# Mutations at the interface between an antibody Fv and ErpA

The binder covers a surface of β-strands, bordered by helices and loops, on the iron-sulfur cluster insertion protein ErpA from Xanthomonas campestris pv. campestris. This surface mixes aromatic and aliphatic side chains with polar and acidic ones. All structures and binding effects described here are predicted by computation, and none has been measured in a laboratory.

Target sequence: MSTLVSLPTAAPAPDYQSIDRPLNFSNAAAAKVRELIQEEGNAELALRVYIQGGGCSGFQYGFEFDENRAEDDLAVATDGVTLLVDPLSLQYLMGAEVDYTESLTGAQFVIRNPNAKTTCGCGSSFSV

Starting Fv: VH: QVQLVQSGAEVKKPGASVKVSCKASGYSISTSKMNWVRQAPGQGLEWMGEIQPLAGAIYYDEKFQGRVTMTRDTSISTAYMELSRLRSDDTAVYYCARAQLGDGGSMDYWGQGTTVTVSS VL: DIQMTQSPSFLSASVGDRVTITCRASQSVYSYLAWYQQKPEKAPKRLIYKASSLDSGVPSRFSGSGSGTEFTLTISSLQPEDFATYYCQQNFYLPLTFGQGTKLEIK

Predicted starting complex, target first:
């Protein structure tokens, strides 16, 4: 006996609350953030990631240290360091990873975003 | 208590540069955005640019691109805005203002303002 | 760039009046809208953040509402200290942009 399978043809946006891994925070990024928090001397800090309009591709990523957490923030912890994202930004960052890389040309936080259709050459701007 | 204290008033001739300082206390300037906003006499508020936290991208309004430089020195908790090739329509009060994303990213604390007068 | 248009540009009112100022964005800024009060020769002071949240120490007669492209600042019963210029500002898109201001005068 076979079960009928219904495929969505025009699916709504994902229910972000039902996704197991809505945002990933790498060990490398957490280690770098911990180092920066220690230099600031404030153990209450978390890293906040967000999106902002503008930039070369229509949206850009932003990072900020934040002592506060809104009730509707998503919080992700890696190695005792907290990453925060607000609900609006999460719509654009679902399934992304916040990572930190070092190379001969420099070191930077990077976002690996499956929702981005284009990414500026600098990596700080994207379109969906 | 968060406080932003700016350098004193400046009088400049056209073609010169001005560098305005903004000393922060009550928080670490590396953990929040710093904005610069100006206001010509009798006019509204005009955003000039921002420096972001961490290794900090700097964004300038296009009308100031090439003339403005924003920097910070975290060792003395001070942000700077330098405007070069001054002209008479740069006469304004210049403000530094902090922003944090946790309350929507608007400017919660402002410096007292620095009056810059450009006259021949 | 996002144009922010305030209405009215000038408003004359009496103490005790209910005052409404509107701010319209040229495209959606979601709820990334703040209201500032500025008195002569003073720095602006934030009143409202995130469109509707009252800043600490701001009297409850001030309120903000709206989202997307249309926003409203309301003063429910005007007091003598409320005569000032009011600005809206969007902070979702770079460059950040302010409305042209609304000067509130004593009638």
């Amino acid at each position: 006996m076979s079960t009928l399978v219904s495929l969505p043809t025009a699916a709504p946006a994902p229910d972000y609350q039902s996704i197991d891994r809505p945002l990933n925070f790498s060990n490398a990024a957490a280690a770098k953030v911990r180092e920066l928090i220690q230099e600031e001397g404030n153990a209450e800090l978390a890293l906040r990631v967000y999106i902002q309009g503008g930039g070369c591709s229509g949206f850009q990523y932003g990072f900020e240290f934040d002592e506060n957490r809104a009730e509707d923030d998503l919080a992700v912890a890696t190695d005792g360091v907290t990453l925060l994202v607000d609900p609006l930004s999460l719509q654009y960052l679902m399934g992304a990873e916040v990572d930190y890389t070092e190379s001969l040309t420099g070191a930077q936080f990077v976002i690996r975003n499956p929702n981005a259709k284009t990414t500026c050459g600098c990596g700080s701007s994207f379109s969906v | 208590q968060v406080q932003l204290v700016q350098s004193g008033a400046e009088v400049k001739k056209p073609g010169a540069s001005v560098k305005v300082s903004c000393k922060a206390s009550g928080y670490s300037i590396s953990t929040s955005k710093m904005n610069w906003v100006r206001q010509a006499p009798g006019q509204g508020l005009e955003w000039m640019g921002e420096i972001q936290p961490l290794a900090g991208a700097i964004y300038y309004d296009e009308k100031f691109q090439g003339r403005v430089t924003m920097t910070r020195d975290t060792s003395i908790s001070t942000a700077y805005m330098e405007l070069s090739r001054l002209r008479s329509d740069d006469t304004a009060v210049y403000y530094c203002a902090r922003a944090q994303l946790g309350d929507g990213g608007s400017m919660d604390y402002w410096g007292q303002g620095t009056t810059v007068t450009v006259s021949s | 760039d996002i144009q922010m248009t305030q209405s009215p540009s000038f408003l004359s009112a009496s103490v005790g009046d209910r005052v409404t100022i509107t701010c319209r964005a040229s495209q959606s800024v979601y709820s990334y809208l703040a209201w500032y009060q500025q008195k002569p020769e003073k720095a602006p002071k934030r009143l409202i953040y995130k469109a509707s949240s009252l800043d600490s120490g701001v009297p409850s007669r001030f309120s903000g509402s709206g989202s997307g492209t249309e926003f409203t600042l309301t003063i429910s019963s005007l007091q003598p200290e409320d005569f000032a210029t009011y600005y809206c500002q969007q902070n979702f898109y770079l460059p950040l942009t302010f409305g042209q201001g609304t000067k509130l005068e004593i009638k």

Binder residues are marked HC (heavy chain) or LC (light chain) and numbered sequentially along each chain; residues without a prefix belong to ErpA. At the start, CDR-H1 reaches E40, Y50 and F65, while CDR-H2 meets Q60, E64, F65 and F109. CDR-H3 lies over R48, Y50 and E64, and the light chain covers the regions around G53 and L88. Each step is compared with the parent, the best design up to that point.

## CDR-H3 and the central strands

Step 1 combines HC G104R/LC Y93F, and predicted binding is greatly improved. The glycine has no lasting contact with ErpA. The arginine lies against Y50, forms a salt bridge with D86 and hydrogen bonds to S89 and the I51 backbone, while its own backbone bonds to Q52. LC residue 93 rests on G53 with either ring. Nearby, HC L101 moves from R48 and Y50 to F65, and LC Y32 loses its bond to D86. Filling an unused polar site with arginine is the likely source of the gain, although this step does not separate the mutations. Both are carried forward.

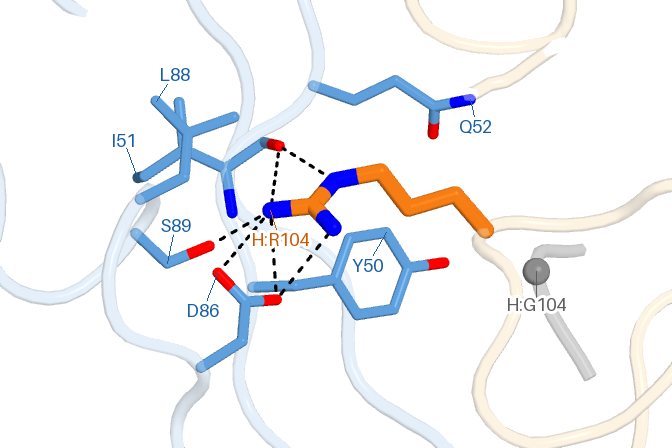
HC G104R near Y50, I51, Q52, D86 and S89, with the old binder laid onto the new pose, the old side chain in gray, the new one in orange and target residues in blue. Only one of the repeated predictions is pictured each time, with dashes for its possible hydrogen bonds; the text counts only contacts that most of the models share.

Step 2 introduces HC L101A, and the modelled interaction gets stronger. Leucine contacts F65 and D66, whereas alanine sits against E64 and D66. A methyl group may be easier to accommodate beside these acidic residues than a bulky hydrophobic side chain. This variant becomes the parent.

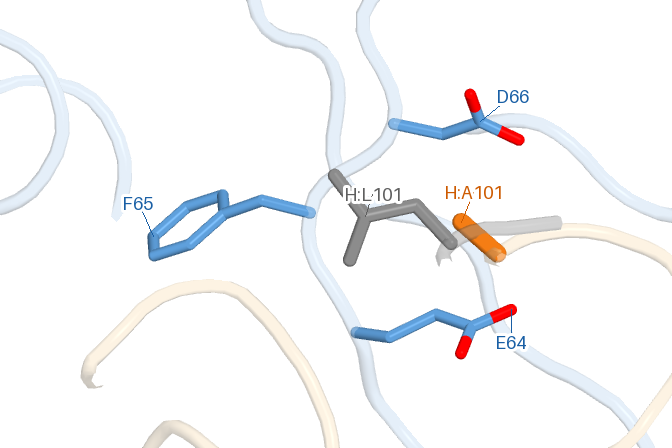
HC L101A beside target residues E64, F65 and D66.

## CDR-H1 and the helix at E40

In step 3, HC T31L/HC S32R leaves predicted binding unchanged. Leucine keeps the threonine's contacts with E40 and F65 and extends to L45. The arginine replaces a serine with no steady partner and only grazes F65, so its charge finds no counterpart on the target. Neither mutation is kept.

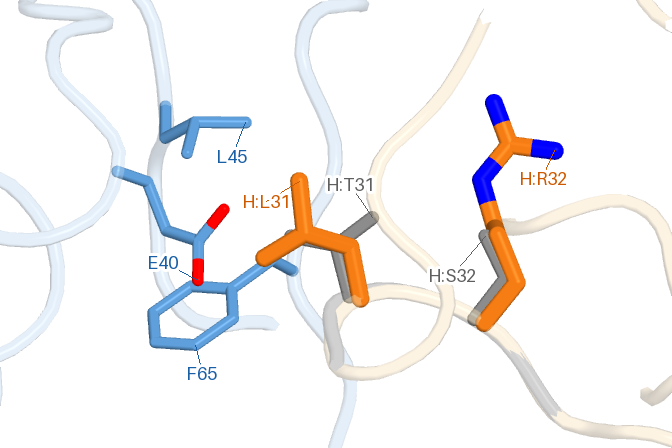
HC T31L/HC S32R with target residues E40, L45 and F65.

## The site between Y50 and D86

Step 4 tests HC R104Y/LC Y30F, which is expected to bind about as well as the parent. Tyrosine at HC 104 lies against Y50, Q52 and D86, keeps the backbone bond to Q52 and hydrogen bonds to D86 and S89. LC residue 30 contacts L88 before and after. The salt bridge thus appears replaceable when another large side chain fills the site and supplies hydrogen bonds. The parent is retained.

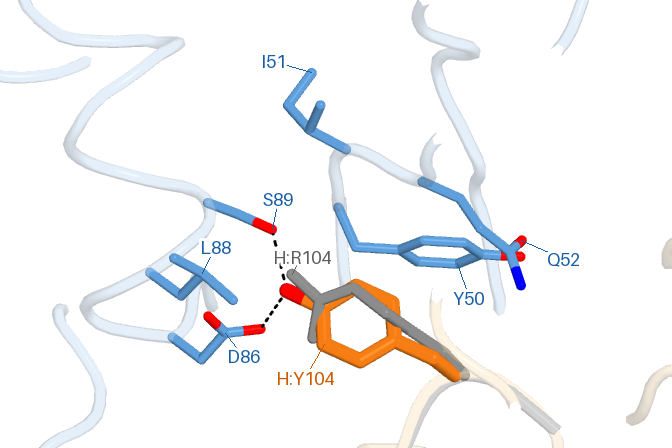
HC R104Y among target residues Y50, I51, Q52, D86, L88 and S89.

The mutations of step 5, HC A101K/HC R104S, are predicted to diminish binding sharply. Lysine reaches R48, Y50 and E64, with a backbone bond to E64 but no salt bridge. Serine keeps none of the arginine's contacts, and LC N91 also loses its backbone bond to Q52. Emptying the site beside D86 is the most plausible cause, though placing lysine near the positively charged R48 may contribute. The variant is discarded.

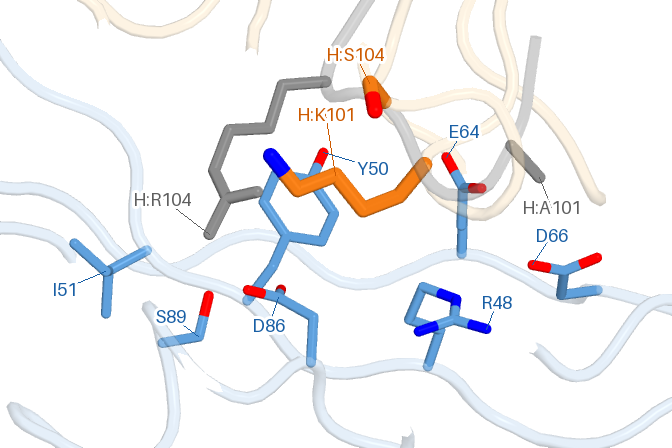
HC A101K/HC R104S with target residues R48, Y50, E64, D66, D86 and S89.

## CDR-H2 and the strand from Q60 to F65

With HC S30Y/HC L54F in step 6, the modelled interaction holds steady. Phenylalanine extends the leucine's contact with F63 and F65 to L36, L47, E64 and F109. Tyrosine trades the serine's hydrogen bond to E40 for contact with L36, and HC T31 picks up a bond to E40. The broader hydrophobic coverage brings no net benefit, and the parent stays.

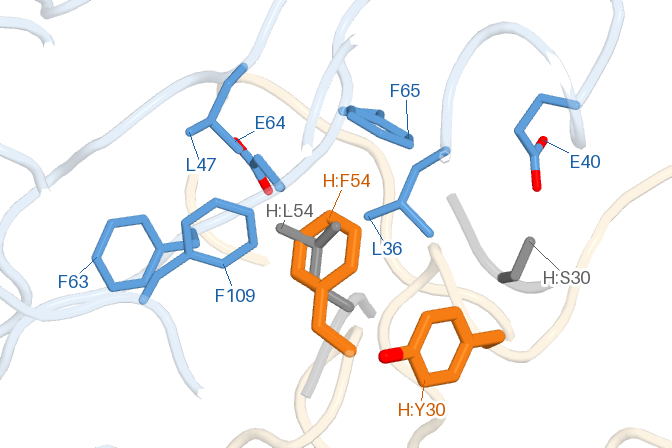
HC S30Y/HC L54F near target residues L36, E40, L47, F63, F65 and F109.

Step 7 pairs HC L54Q/LC Y30I, with no appreciable change in predicted binding. Glutamine leaves F63 and F65 for L36, and isoleucine only brushes L88, where the tyrosine sat firmly. CDR-H1 also shifts, with HC S30 bonding to E39 in place of E40. This tolerance suggests that neither original side chain is essential. The pair is not adopted.

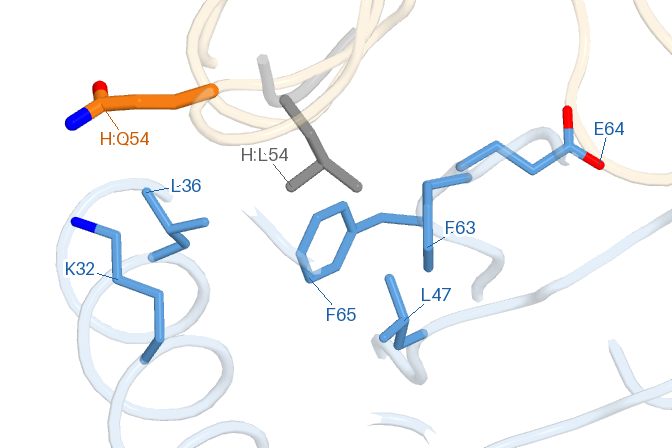
HC L54Q with target residues K32, L36, L47, F63, E64 and F65.

After HC P53N/HC Y59N in step 8, predicted binding is again unchanged. The proline's contact with E64 fades to a light touch along F63 to F65. The tyrosine's hydrogen bond and close contact with Q60 give way to a glancing approach, while HC A55 gains contact with F109. The lost interactions appear either minor or readily compensated, and the parent remains in place.

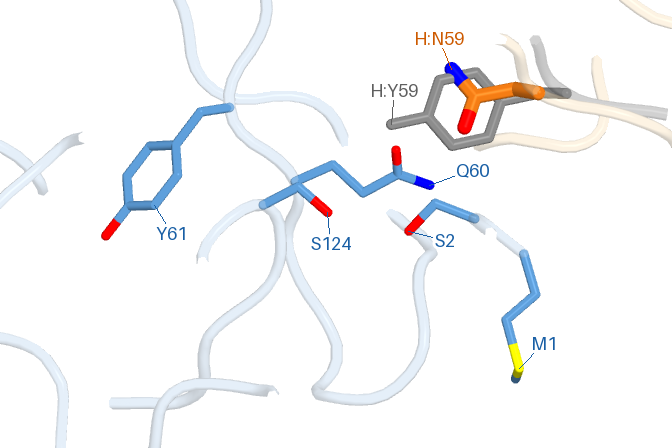
HC Y59N near target residues M1, S2, Q60 and Y61.

## The light chain at G53 and L88

Step 9 makes LC Y30F alone, and the modelled interaction is about as strong as before. Both rings rest against L88, and LC F92 adds contact with Q52. The tyrosine hydroxyl seems to matter little, as would suit a contact with a nonpolar leucine. The mutation is not kept.

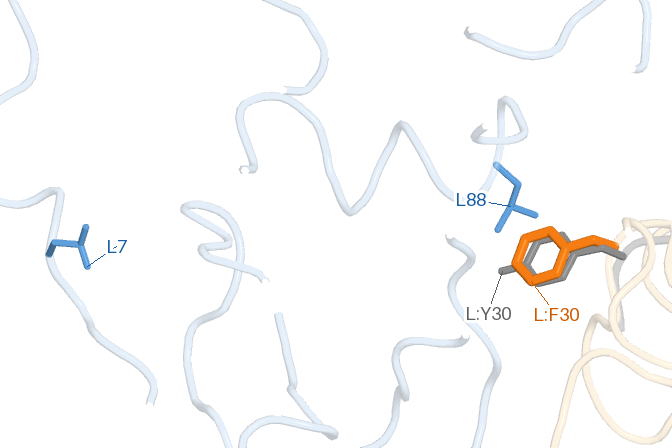
LC Y30F with target residues L7 and L88.

Step 10, LC F93Y/LC L96K, is predicted to boost binding slightly. LC residue 93 returns to its starting tyrosine and still lies on G53, while lysine, like the leucine before it, only skims Q52. These local contacts do not explain the gain. Elsewhere, HC K33 acquires a salt bridge with E64, LC F92 meets Q52 and HC P53 leaves E64, so the effect may be indirect. Both mutations enter the new parent.

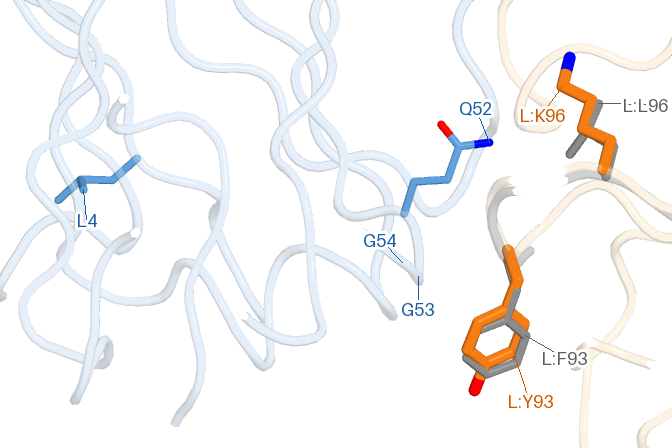
LC F93Y/LC L96K beside target residues Q52, G53 and G54.

For LC V29T/LC Y30F in step 11, predicted binding stays level. Neither valine nor threonine at LC 29 engages the target steadily, and phenylalanine preserves the contact with L88. HC Y59 loses its hold on Q60 without evident cost, in line with step 8. The parent is unaltered.

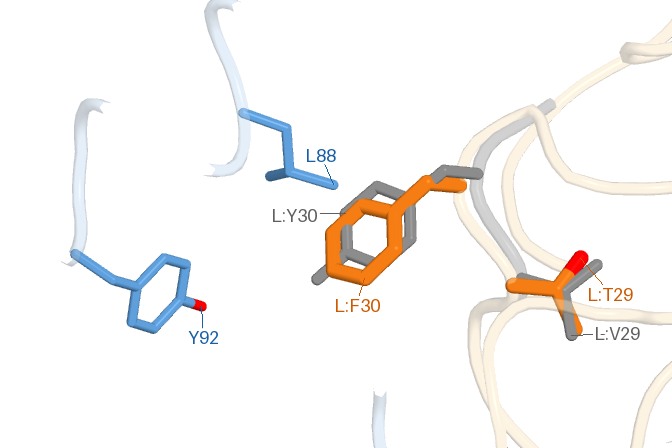
LC V29T/LC Y30F near target residues L88 and Y92.

Step 12 applies LC Y30F by itself to the current parent and yields no change in the strength of the modelled interaction. The ring stays on L88, and HC Y59 again separates from Q60. Comparison with step 11 suggests that LC V29T is also close to neutral. Tyrosine is retained.

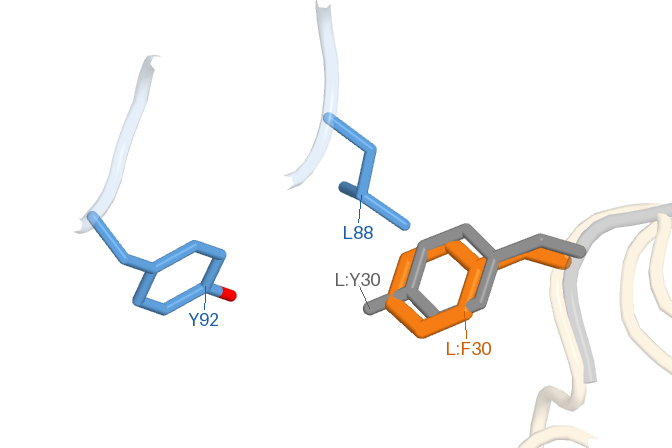
LC Y30F beside target residues L88 and Y92.

In step 13, LC Y93F is expected to give a binder comparable to the parent. Contact with G53 persists, although the hydrogen bonds from HC S30 to E40 and from HC Y59 to Q60 disappear. Since the hydroxyl makes little difference here, the small gain in step 10 more likely traces to LC L96K. The parent keeps LC Y93.

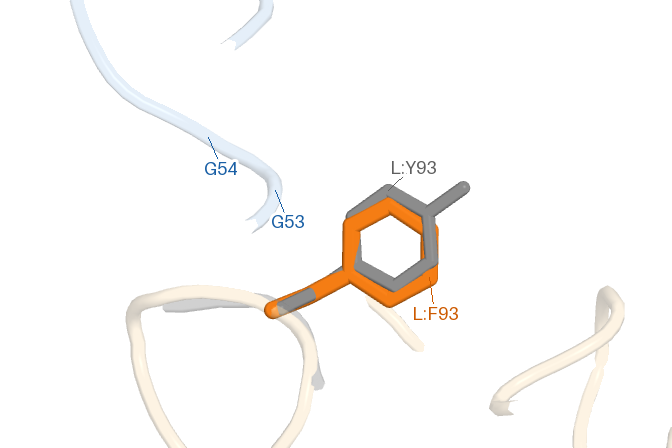
LC Y93F with target residues G53 and G54.

## The hydrophobic patch around F63 and F65

Step 14 brings together HC S32R/HC L54F, and predicted binding is essentially unchanged. Arginine, like serine, finds no stable partner on ErpA. Phenylalanine adds L36, L47 and E64 to the leucine's contacts, while HC P53 returns to E64 and HC K33 loses its salt bridge there. Gains and losses may offset each other, or the added contacts may simply be worth little. Neither mutation is carried forward.

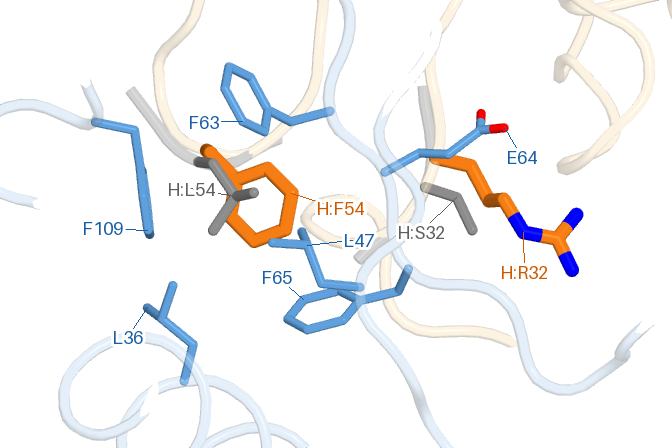
HC S32R/HC L54F near target residues L36, L47, F63, E64, F65 and F109.

HC L54M, in step 15, makes the modelled interaction neither stronger nor weaker. The flexible methionine stays on F65 and exchanges F63 for L47 and F109. Together with the phenylalanine and glutamine variants, this suggests that the patch discriminates little among the side chains tried at HC 54. Leucine stays.

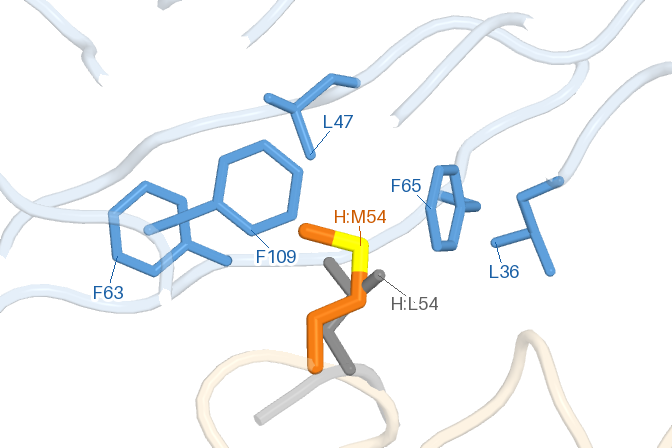
HC L54M among target residues L36, L47, F63, F65 and F109.

## The acidic residues E40, E64 and D66

Step 16 introduces HC K33Y/HC G102Q, and the result is expected to be a much weaker binder. Tyrosine keeps a hydrogen bond to Y50 and lies against its ring, but cannot form the lysine's salt bridge with E64. Glutamine reaches D66 and bonds to N68, while the glycine's backbone bond to E64 is lost. HC Q100 gains a bond to E64, but the bonds from HC S30 to E40 and from HC Y59 to Q60 break.

Because the salt bridge also disappears in step 14 without a net penalty, its loss alone is an unlikely explanation. The loop may need glycine to bring its backbone to E64, or tyrosine may fit poorly at HC 33; this pair cannot distinguish the two. Both mutations are rejected.

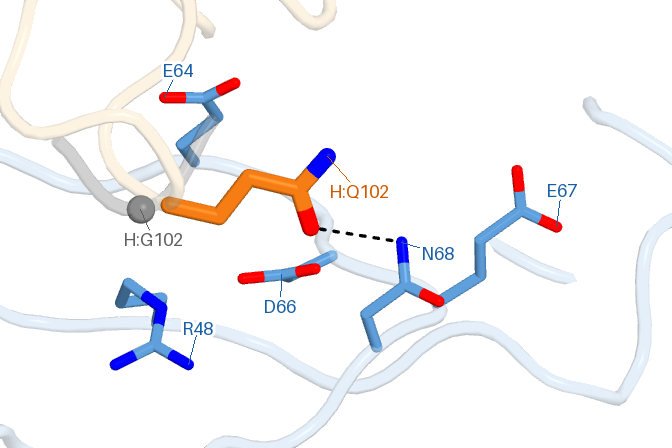
HC G102Q with target residues R48, E64, D66, E67 and N68.

Step 17 tests HC A101R, which leaves predicted binding about where it was. Arginine gives up the alanine's contacts with E64 and D66, lies along F65 and forms a salt bridge with E40. Meanwhile HC S28, HC S30 and HC T31 all lose E40, so the new bridge seems to substitute for existing interactions. Alanine is retained.

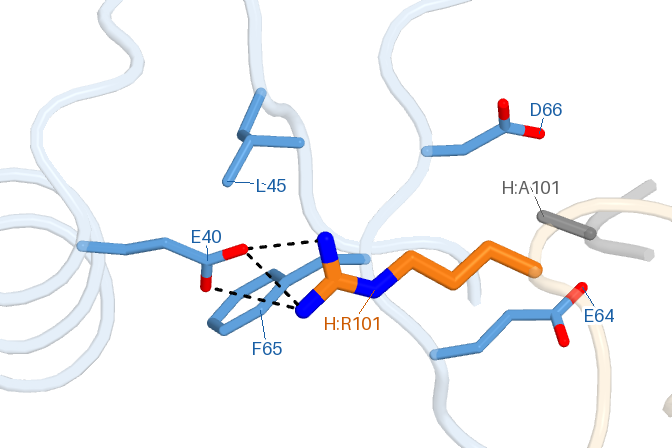
HC A101R near target residues E40, L45, E64, F65 and D66.

## The whole interface

The best design overall is the parent established in step 10. It differs from the start by HC L101A/HC G104R/LC L96K, with LC Y93 restored. Its predicted binding is greatly improved over the starting Fv, and its interface is modelled with confidence.

Final Fv: VH: QVQLVQSGAEVKKPGASVKVSCKASGYSISTSKMNWVRQAPGQGLEWMGEIQPLAGAIYYDEKFQGRVTMTRDTSISTAYMELSRLRSDDTAVYYCARAQAGDRGSMDYWGQGTTVTVSS VL: DIQMTQSPSFLSASVGDRVTITCRASQSVYSYLAWYQQKPEKAPKRLIYKASSLDSGVPSRFSGSGSGTEFTLTISSLQPEDFATYYCQQNFYLPKTFGQGTKLEIK

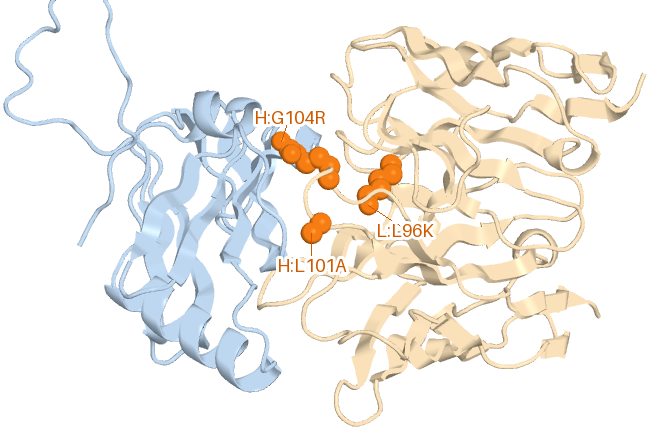
The whole final complex, with ErpA in pale blue, the binder in pale orange and the side chains that differ from the start as orange spheres.

Above all, the predictions favor a large, hydrogen-bonding side chain at HC 104 that spans Y50, D86 and S89. Arginine serves, and tyrosine appears comparable. At HC 101 they prefer alanine to leucine, although small size is not required, since arginine does as well while reaching toward E40. They also support keeping HC K33 and HC G102, which engage E64 through charge and backbone respectively, and they lean slightly toward lysine at LC 96. LC F92 and LC L94 pair with the G53 backbone in both the starting and final models, but their side chains remain untested.

The predictions disfavor the variant combining a short serine at HC 104 with lysine at HC 101, and the one placing tyrosine at HC 33 with glutamine at HC 102. Extra bulk at HC 31 or HC 54, a charge at HC 32 and removal of the hydroxyl at LC 30 or LC 93 bring no evident benefit in the variants tried. On this surface, the models reward filling the polar site beside D86 and preserving the fit at E64 more than enlarging the hydrophobic contacts at the edges.